The binder covers a sheet of β-strands on an intein from Flavobterium, a surface where leucines and isoleucines lie between charged side chains and loops. Every structure and binding outcome described here is computed, and none is measured.

Target sequence: MKKLKQSLSCLFLFIGLLTYSQSYELKEENFDIESVILNSTSLTQIMAKINFSFEQKGEKKRSDDGAYVTVQYKNESLITPLVTYTSQGEVTQIIFLMPKINSDSIGRELIRRYGTKVINGKEVIQRGYLTYDIRSDGDIGIFIIK

Starting binder, a two-helix minibinder of 66 residues: MSEDEDEEELTEEELEEAIEVFEIIYDALFDAVARNPGNNGRLDKVIDAFIEALSKLYSYIRRRMR

The predicted pose of the binder on its target:
Amino acid sequence: MKKLKQSLSCLFLFIGLLTYSQSYELKEENFDIESVILNSTSLTQIMAKINFSFEQKGEKKRSDDGAYVTVQYKNESLITPLVTYTSQGEVTQIIFLMPKINSDSIGRELIRRYGTKVINGKEVIQRGYLTYDIRSDGDIGIFIIK
Amino acid sequence: MSEDEDEEELTEEELEEAIEVFEIIYDALFDAVARNPGNNGRLDKVIDAFIEALSKLYSYIRRRMR
């Protein structure tokens, strides 16, 4: 663990150093997932922030009927968005995997603002057309936004 | 072979294997999401199972890293 963890940290620092000469503000500090989720009112707004801070990882995966495409995104952080959109490019779902402490903090604030509602036997948070489904186990949280 | 056979740390090989398993589980989540683009009960159950599996693996790694 120590050697592998150190190797990943060194690689991250090396990449950061290469880009540092062009900008004083490091990019890993520019994606505040809490602010992005709390301050965005549409999937399009969230996706714009993802596009700014992340890049597509690997090949997109098409649904069996061809009507949808899912894309995994990645950057220097542990946040790995999964985004689903129509074949025409409209975003229909965003999934974030994050530490439970972050999902709990965001979830508490969303509940404080909008309450919860039971839809199809499941407690979710609604904000206009957005639905937030938050799940966690152990130290892992997942945020499903539709 | 000495007293270091406690379960308080992983070898480099064990850690690499655990990370590979974590990535395999995450890729399976990606596939499941891609195959279930709608909001249906099948996707809900799959997501819950994957979170549980990822959480258990992460806890195993954390316990052995310290």
């Amino acid at each position: 663990m120590k050697k592998l963890k150190q190797s990943l940290s060194c690689l991250f620092l090396f990449i950061g150093l290469l880009t540092y000469s062009q900008s004083y503000e490091l990019k890993e500090e520019n994606f505040d997932i809490e602010s992005v989720i709390l301050n965005s009112t549409s999937l399009t707004q969230i996706m714009a922030k993802i596009n700014f801070s992340f890049e597509q990882k690997g090949e997109k995966k098409r649904s069996d009927d061809g009507a949808y495409v899912t894309v995994q995104y990645k950057n220097e952080s542990l946040i790995t968005p999964l985004v689903t959109y129509t074949s025409q490019g409209e975003v229909t779902q965003i999934i974030f995997l994050m530490p439970k402490i972050n999902s709990d903090s965001i979830g508490r604030e969303l509940i404080r603002r909008y309450g919860t509602k039971v839809i199809n036997g499941k407690e979710v948070i609604q904000r206009g057309y957005l639905t937030y489904d938050i799940r966690s186990d152990g130290d892992i949280g997942i945020f499903i936004i539709k | 072979m000495s007293e270091d056979e406690d379960e308080e740390e992983l070898t480099e090989e064990e850690l690499e294997e655990a990370i590979e398993v974590f990535e395999i589980i995450y890729d399976a989540l990606f596939d499941a999401v891609a195959r279930n683009p709608g909001n249906n009960g099948r996707l809900d159950k799959v997501i819950d199972a994957f979170i549980e599996a990822l959480s258990k693996l992460y806890s195993y790694i954390r316990r052995r890293m310290r």

Replacements are always in the binder. Each design is compared with the working design, the best so far.

## Design 1: Both helices

Problem: What does D27K+I47L+S55Y do to the starting binder?

Solution: It is predicted to weaken binding greatly and is dropped. Originally, binder I47 rests on target R135, I142 and I144, binder S55 hydrogen-bonds to the target's D137 backbone, and binder D27 makes little contact. Tyrosine may crowd that backbone, but the variant cannot be placed reliably, so the cause is uncertain.

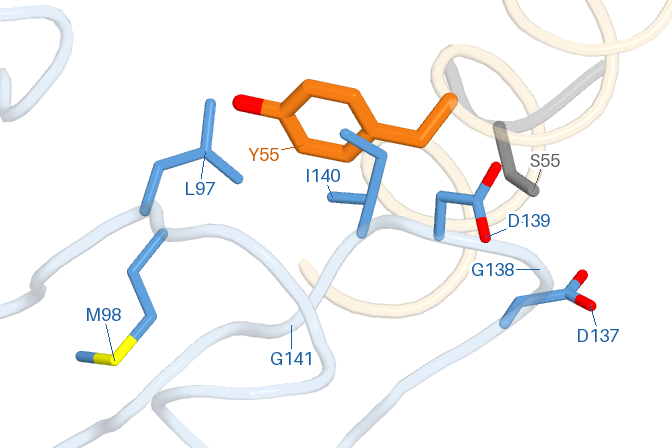
S55Y overlaid on the earlier pose near target D137, with the old side chain gray, the new orange and target residues blue. Here and below, any dashes link polar atoms that lie close in one sampled model; only those that persist from model to model count as bonds in the text.

## Design 2: Early in helix 1

Problem: Does shortening two side chains with E12D+L15V matter?

Solution: Predicted binding hardly changes, and the starting design stays. Binder position 12 has no lasting contact either way. Valine reaches target L8, while binder N39 stops packing against target K146.

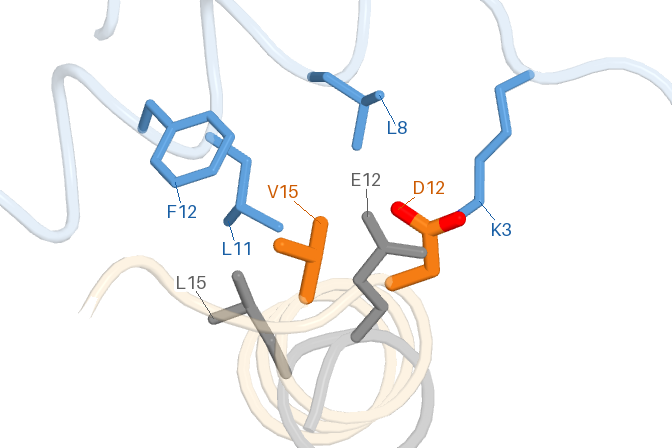
E12D+L15V near target L8, with the old binder overlaid on the new pose.

## Design 3: Two aromatics

Problem: How does Y26W+F30D fare?

Solution: The modelled interaction gets much weaker, and both are discarded. Binder Y26 and F30 share target Q72 and L82, and the tyrosine hydrogen-bonds to target T80. No dependable structure emerges, but a charge beside leucine or a bulkier ring could spoil this fit.

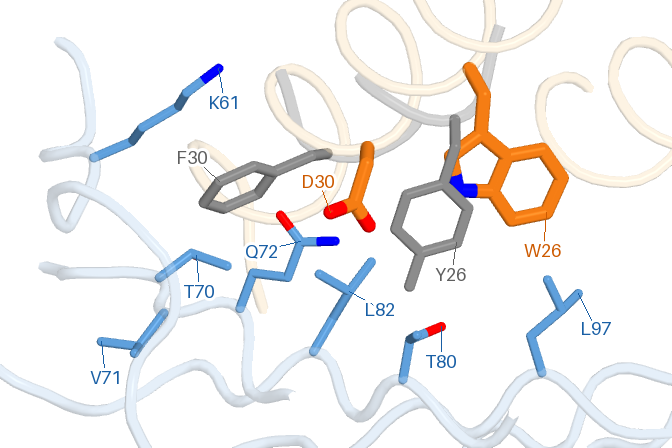
Y26W+F30D overlaid on the earlier pose near target Q72, T80 and L82.

## Design 4: Related side chains

Problem: What follows from F30Y+N39Q+Y58F?

Solution: The set is predicted to impair binding severely and is rejected. It adds a hydroxyl to a well-surrounded ring, lengthens the amide bonded to target K146, and removes a hydroxyl near target D139 and I140. Burying the new hydroxyl may be costly, though there is no trustworthy pose to check.

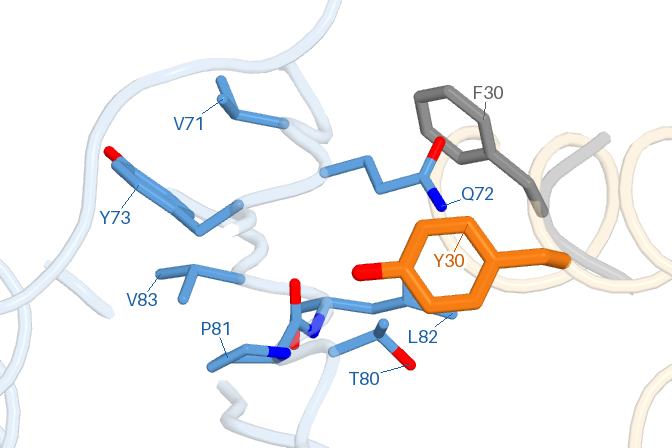
F30Y overlaid on the earlier pose near target V71, Q72 and L82.

## Design 5: Positions 30 and 51

Problem: What if F30Q+I51K makes two side chains polar?

Solution: Predicted binding weakens sharply, so neither is kept. Glutamine removes the ring from target L82, and lysine replaces an isoleucine lying against target I142 and the positive R135. With the variant's placement unresolved, lost packing and charge repulsion remain inferences.

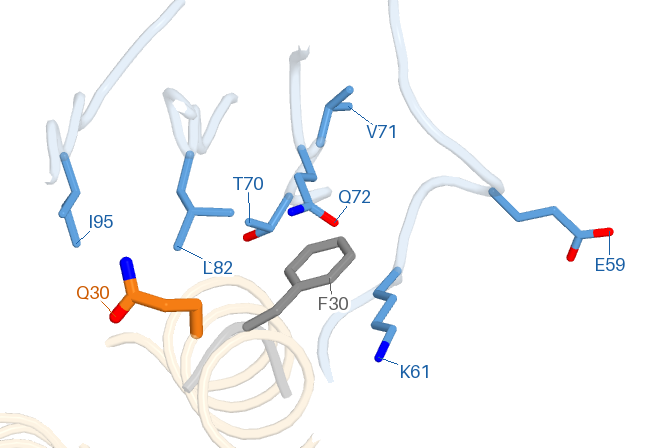
F30Q overlaid on the earlier pose near target K61, T70 and L82.

## Design 6: Positions 19 and 58

Problem: Where does I19R+Y58A lead?

Solution: The modelled interaction gets stronger, and this becomes the working design. Binder position 19 has little contact before or after. The tyrosine lay on target D139 and I140; in a shifted pose, alanine meets target I15, while binder I61 and M65 gain target F12. Removing the ring may let the binder settle against this hydrophobic target helix, though neither replacement is tested alone.

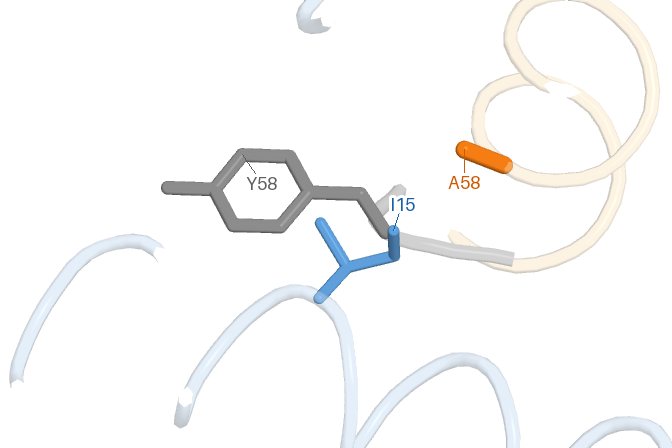
Y58A near target I15, with the old binder overlaid on the new pose.

## Design 7: Nonpolar choices

Problem: What is the effect of V21I+Y26M+I61V?

Solution: Predicted binding holds level, and the working design stands. Binder positions 21 and 61 lose target L11 and F12, respectively. Methionine touches target T80 and L97 without tyrosine's hydrogen bonds, suggesting those bonds are dispensable.

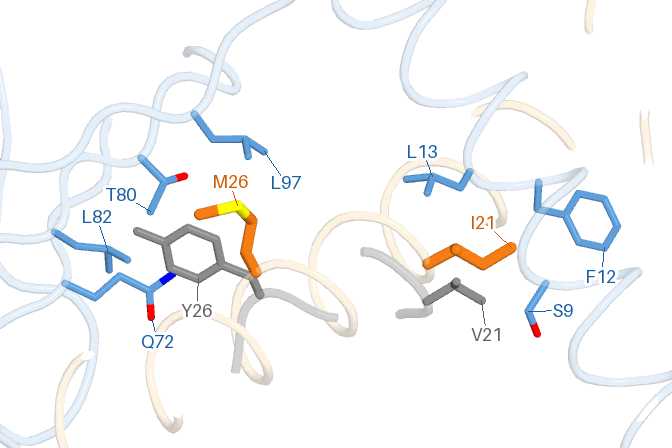
Y26M and V21I with target F12, T80 and L97.

## Design 8: A longer acid

Problem: What does one extra methylene, D44E, do?

Solution: It is predicted to improve binding and is carried forward. The acid trades salt bridges with target K122 and R135 for one with target K146, remaining near the target's negative D133. Binder V21 and I25 also gain target F14, and binder L29 gains target I142, so the benefit may be partly indirect.

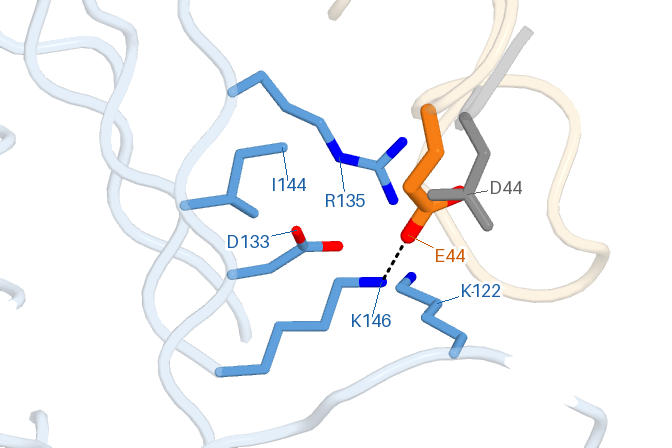
D44E among target K122, D133, R135 and K146.

## Design 9: Charge reversals

Problem: How does the interface respond to E23R+E52K?

Solution: The modelled interaction is about as strong, and the pair is left behind. Binder position 23 loses its salt bridge to target K57, which therefore seems nonessential. Either residue at binder position 52 only grazes target D137.

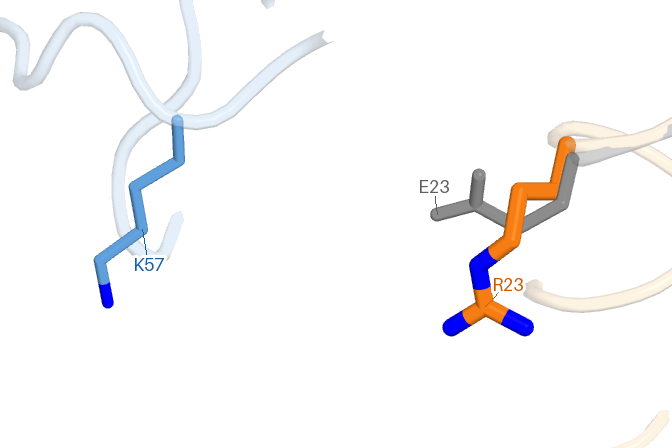
E23R near target K57.

## Design 10: Positions 22 and 61

Problem: What happens with F22E+I61V?

Solution: Little changes in predicted binding, so neither is adopted. Glutamate keeps target F14 and exchanges packing on target L18 and L78 for a possibly compensating salt bridge with target K74. Valine retains target L8 and F12 but loses L11.

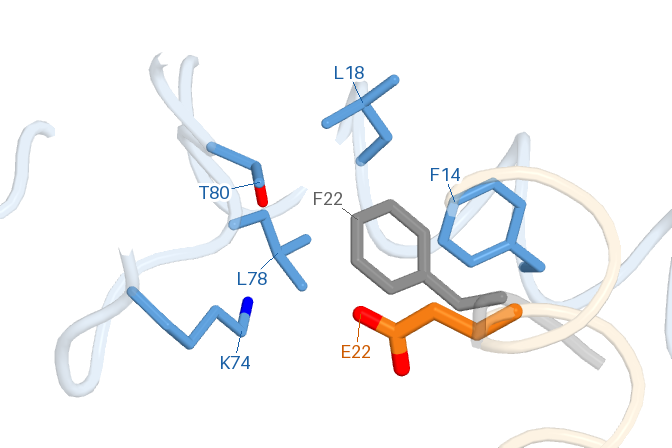
F22E with target F14, L18, K74 and L78.

## Design 11: The C-terminal end

Problem: Does M65Q make a difference?

Solution: Binding is predicted to stay much the same, and methionine remains. It rests against target L8 and S9, whereas glutamine merely brushes target S9 and F12. This terminal packing apparently contributes little.

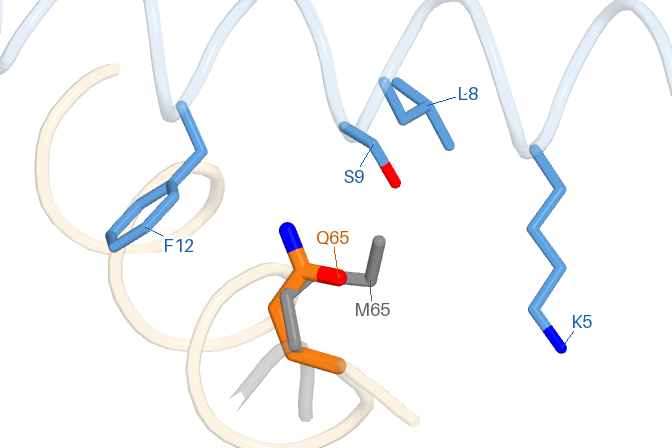
M65Q near target L8, S9 and F12.

## Design 12: Three polar positions

Problem: What comes of D27L+N39Y+D48S?

Solution: The modelled interaction becomes far weaker, and the set is dropped. Binder D27 and N39 have scant contact in the working design, but binder D48 forms a salt bridge with target R135. Losing it is a plausible cause, although no reliable pose separates the three effects.

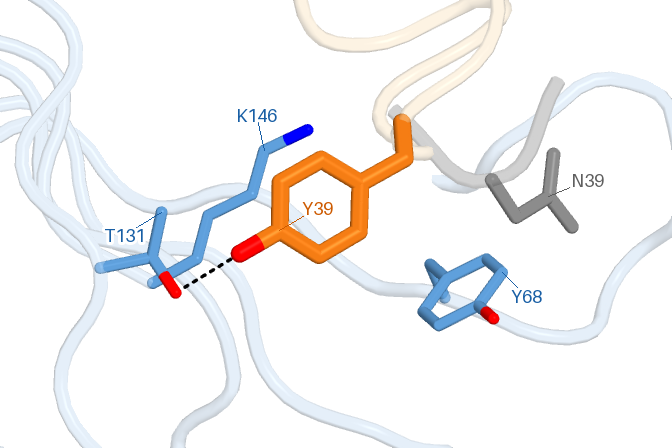
N39Y near target Y68, T131 and K146.

## Design 13: Smaller side chains

Problem: How does F22Q+P37A+E44D compare?

Solution: It is predicted to strengthen binding, and all three are kept. Glutamine retains target F14, alanine retains target Y68, and aspartate recovers its bridges to target K122 and R135. Binder Y26 gains target F14 and I140, and binder D27 hydrogen-bonds to target Q72. Since glutamate did better in design 8, either the other replacements supply the gain or the preferred acid depends on context.

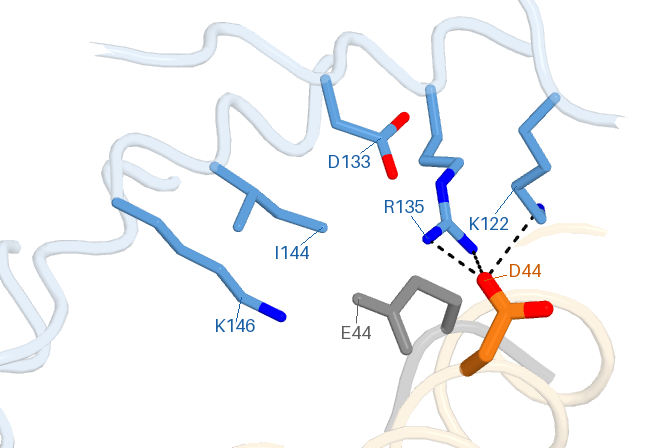
E44D among target K122, R135 and K146.

## Design 14: Around the loop

Problem: What does E17L+R35Y+A37M bring?

Solution: It is predicted to impair binding and is set aside. Tyrosine keeps a backbone hydrogen bond to target D64 and adds packing there, while methionine extends to target T84 and Q93. However, binder position 17 loses target C10, binder E14 and A18 lose target L13, and binder N40 loses target K146. Bulk around the loop may unseat other parts of the binder.

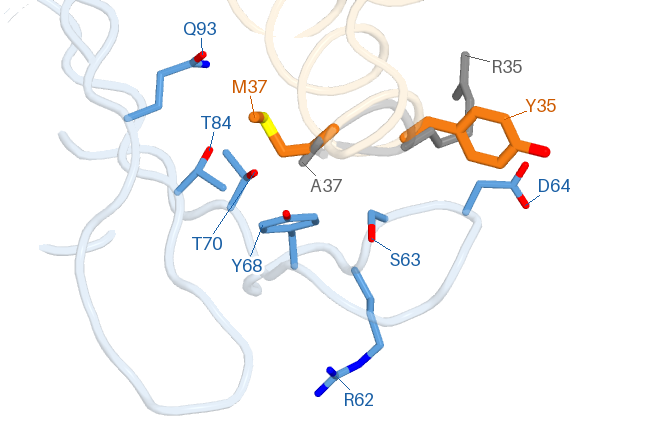
A37M and R35Y near target D64, Y68, T84 and Q93.

## Design 15: Along helix 2

Problem: What does trimming with F50A+S55A+I61V do?

Solution: The modelled interaction gets stronger, giving a new working design. Binder F50 had only skimmed target I142. Binder A55 stays against target D137 without serine's hydrogen bonds, and valine exchanges target L8 for I15. I61V also appears in two neutral designs, hinting that the alanines matter, but the contacts do not clearly explain the gain.

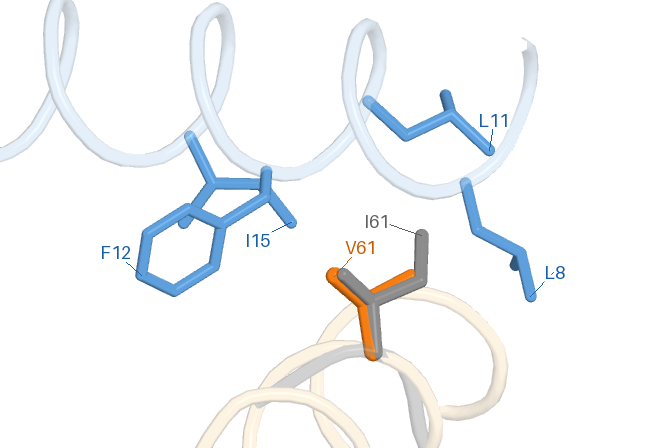
I61V with target L8, L11, F12 and I15.

## Design 16: Like for like

Problem: How does I51L+R62K turn out?

Solution: Predicted binding is much weaker, and both are rejected. Leucine adds target S136 and I140, and lysine preserves the bridge to target D139. Yet the pose shifts: binder E14 and A18 leave target L13, and binder V21 leaves target C10. Altered branching may displace the binder, though the lysine could also be responsible.

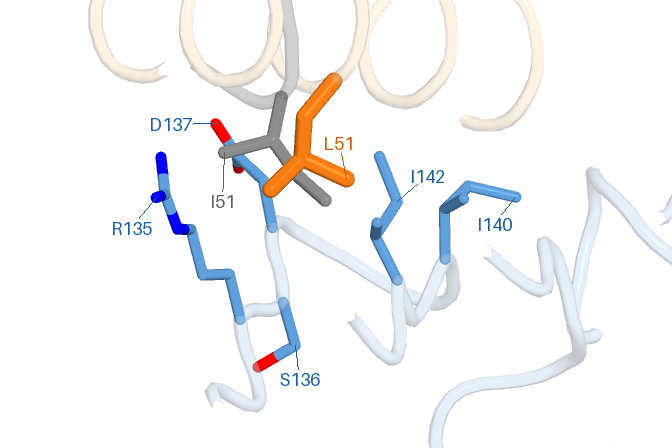
I51L among target R135, S136, D137, I140 and I142.

## What the target wants

Design 15 is the best overall, with far stronger predicted binding than the start. It carries I19R+F22Q+P37A+F50A+S55A+Y58A+I61V.

Final sequence: MSEDEDEEELTEEELEEAREVQEIIYDALFDAVARNAGNNGRLDKVIDAAIEALAKLASYVRRRMR

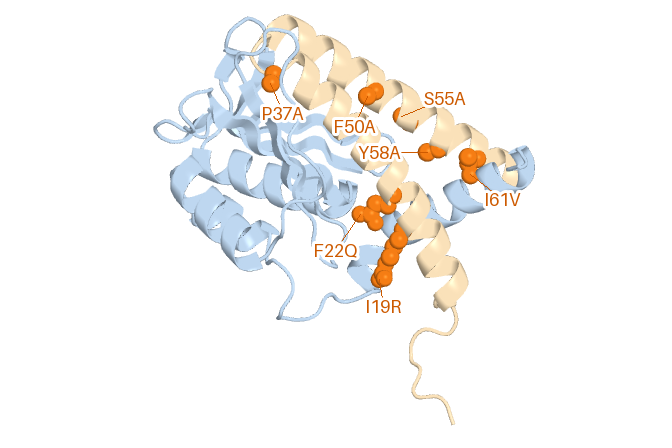
The final complex, with the target pale blue, the binder pale orange and side chains that differ from the start as orange spheres.

The predictions favor a hydrophobic center: binder Y26, L29, F30 and V33 over target L82, I95 and L97, and binder I47 and I51 over target I142. Phenylalanine at binder position 30 and isoleucine at 47 and 51 are the safest choices. Every design altering them fares much worse, although always with other replacements present.

Beside this center, the models favor acids at binder positions 44 and 48, facing target K122 and R135. They also favor alanines at binder positions 55 and 58, with binder A18, V21, I25 and V61 providing nonpolar cover for the target's N-terminal helix.

They argue against polar side chains in the center, and against changes, such as a bulkier loop, that add local contacts while giving up those on the target helix.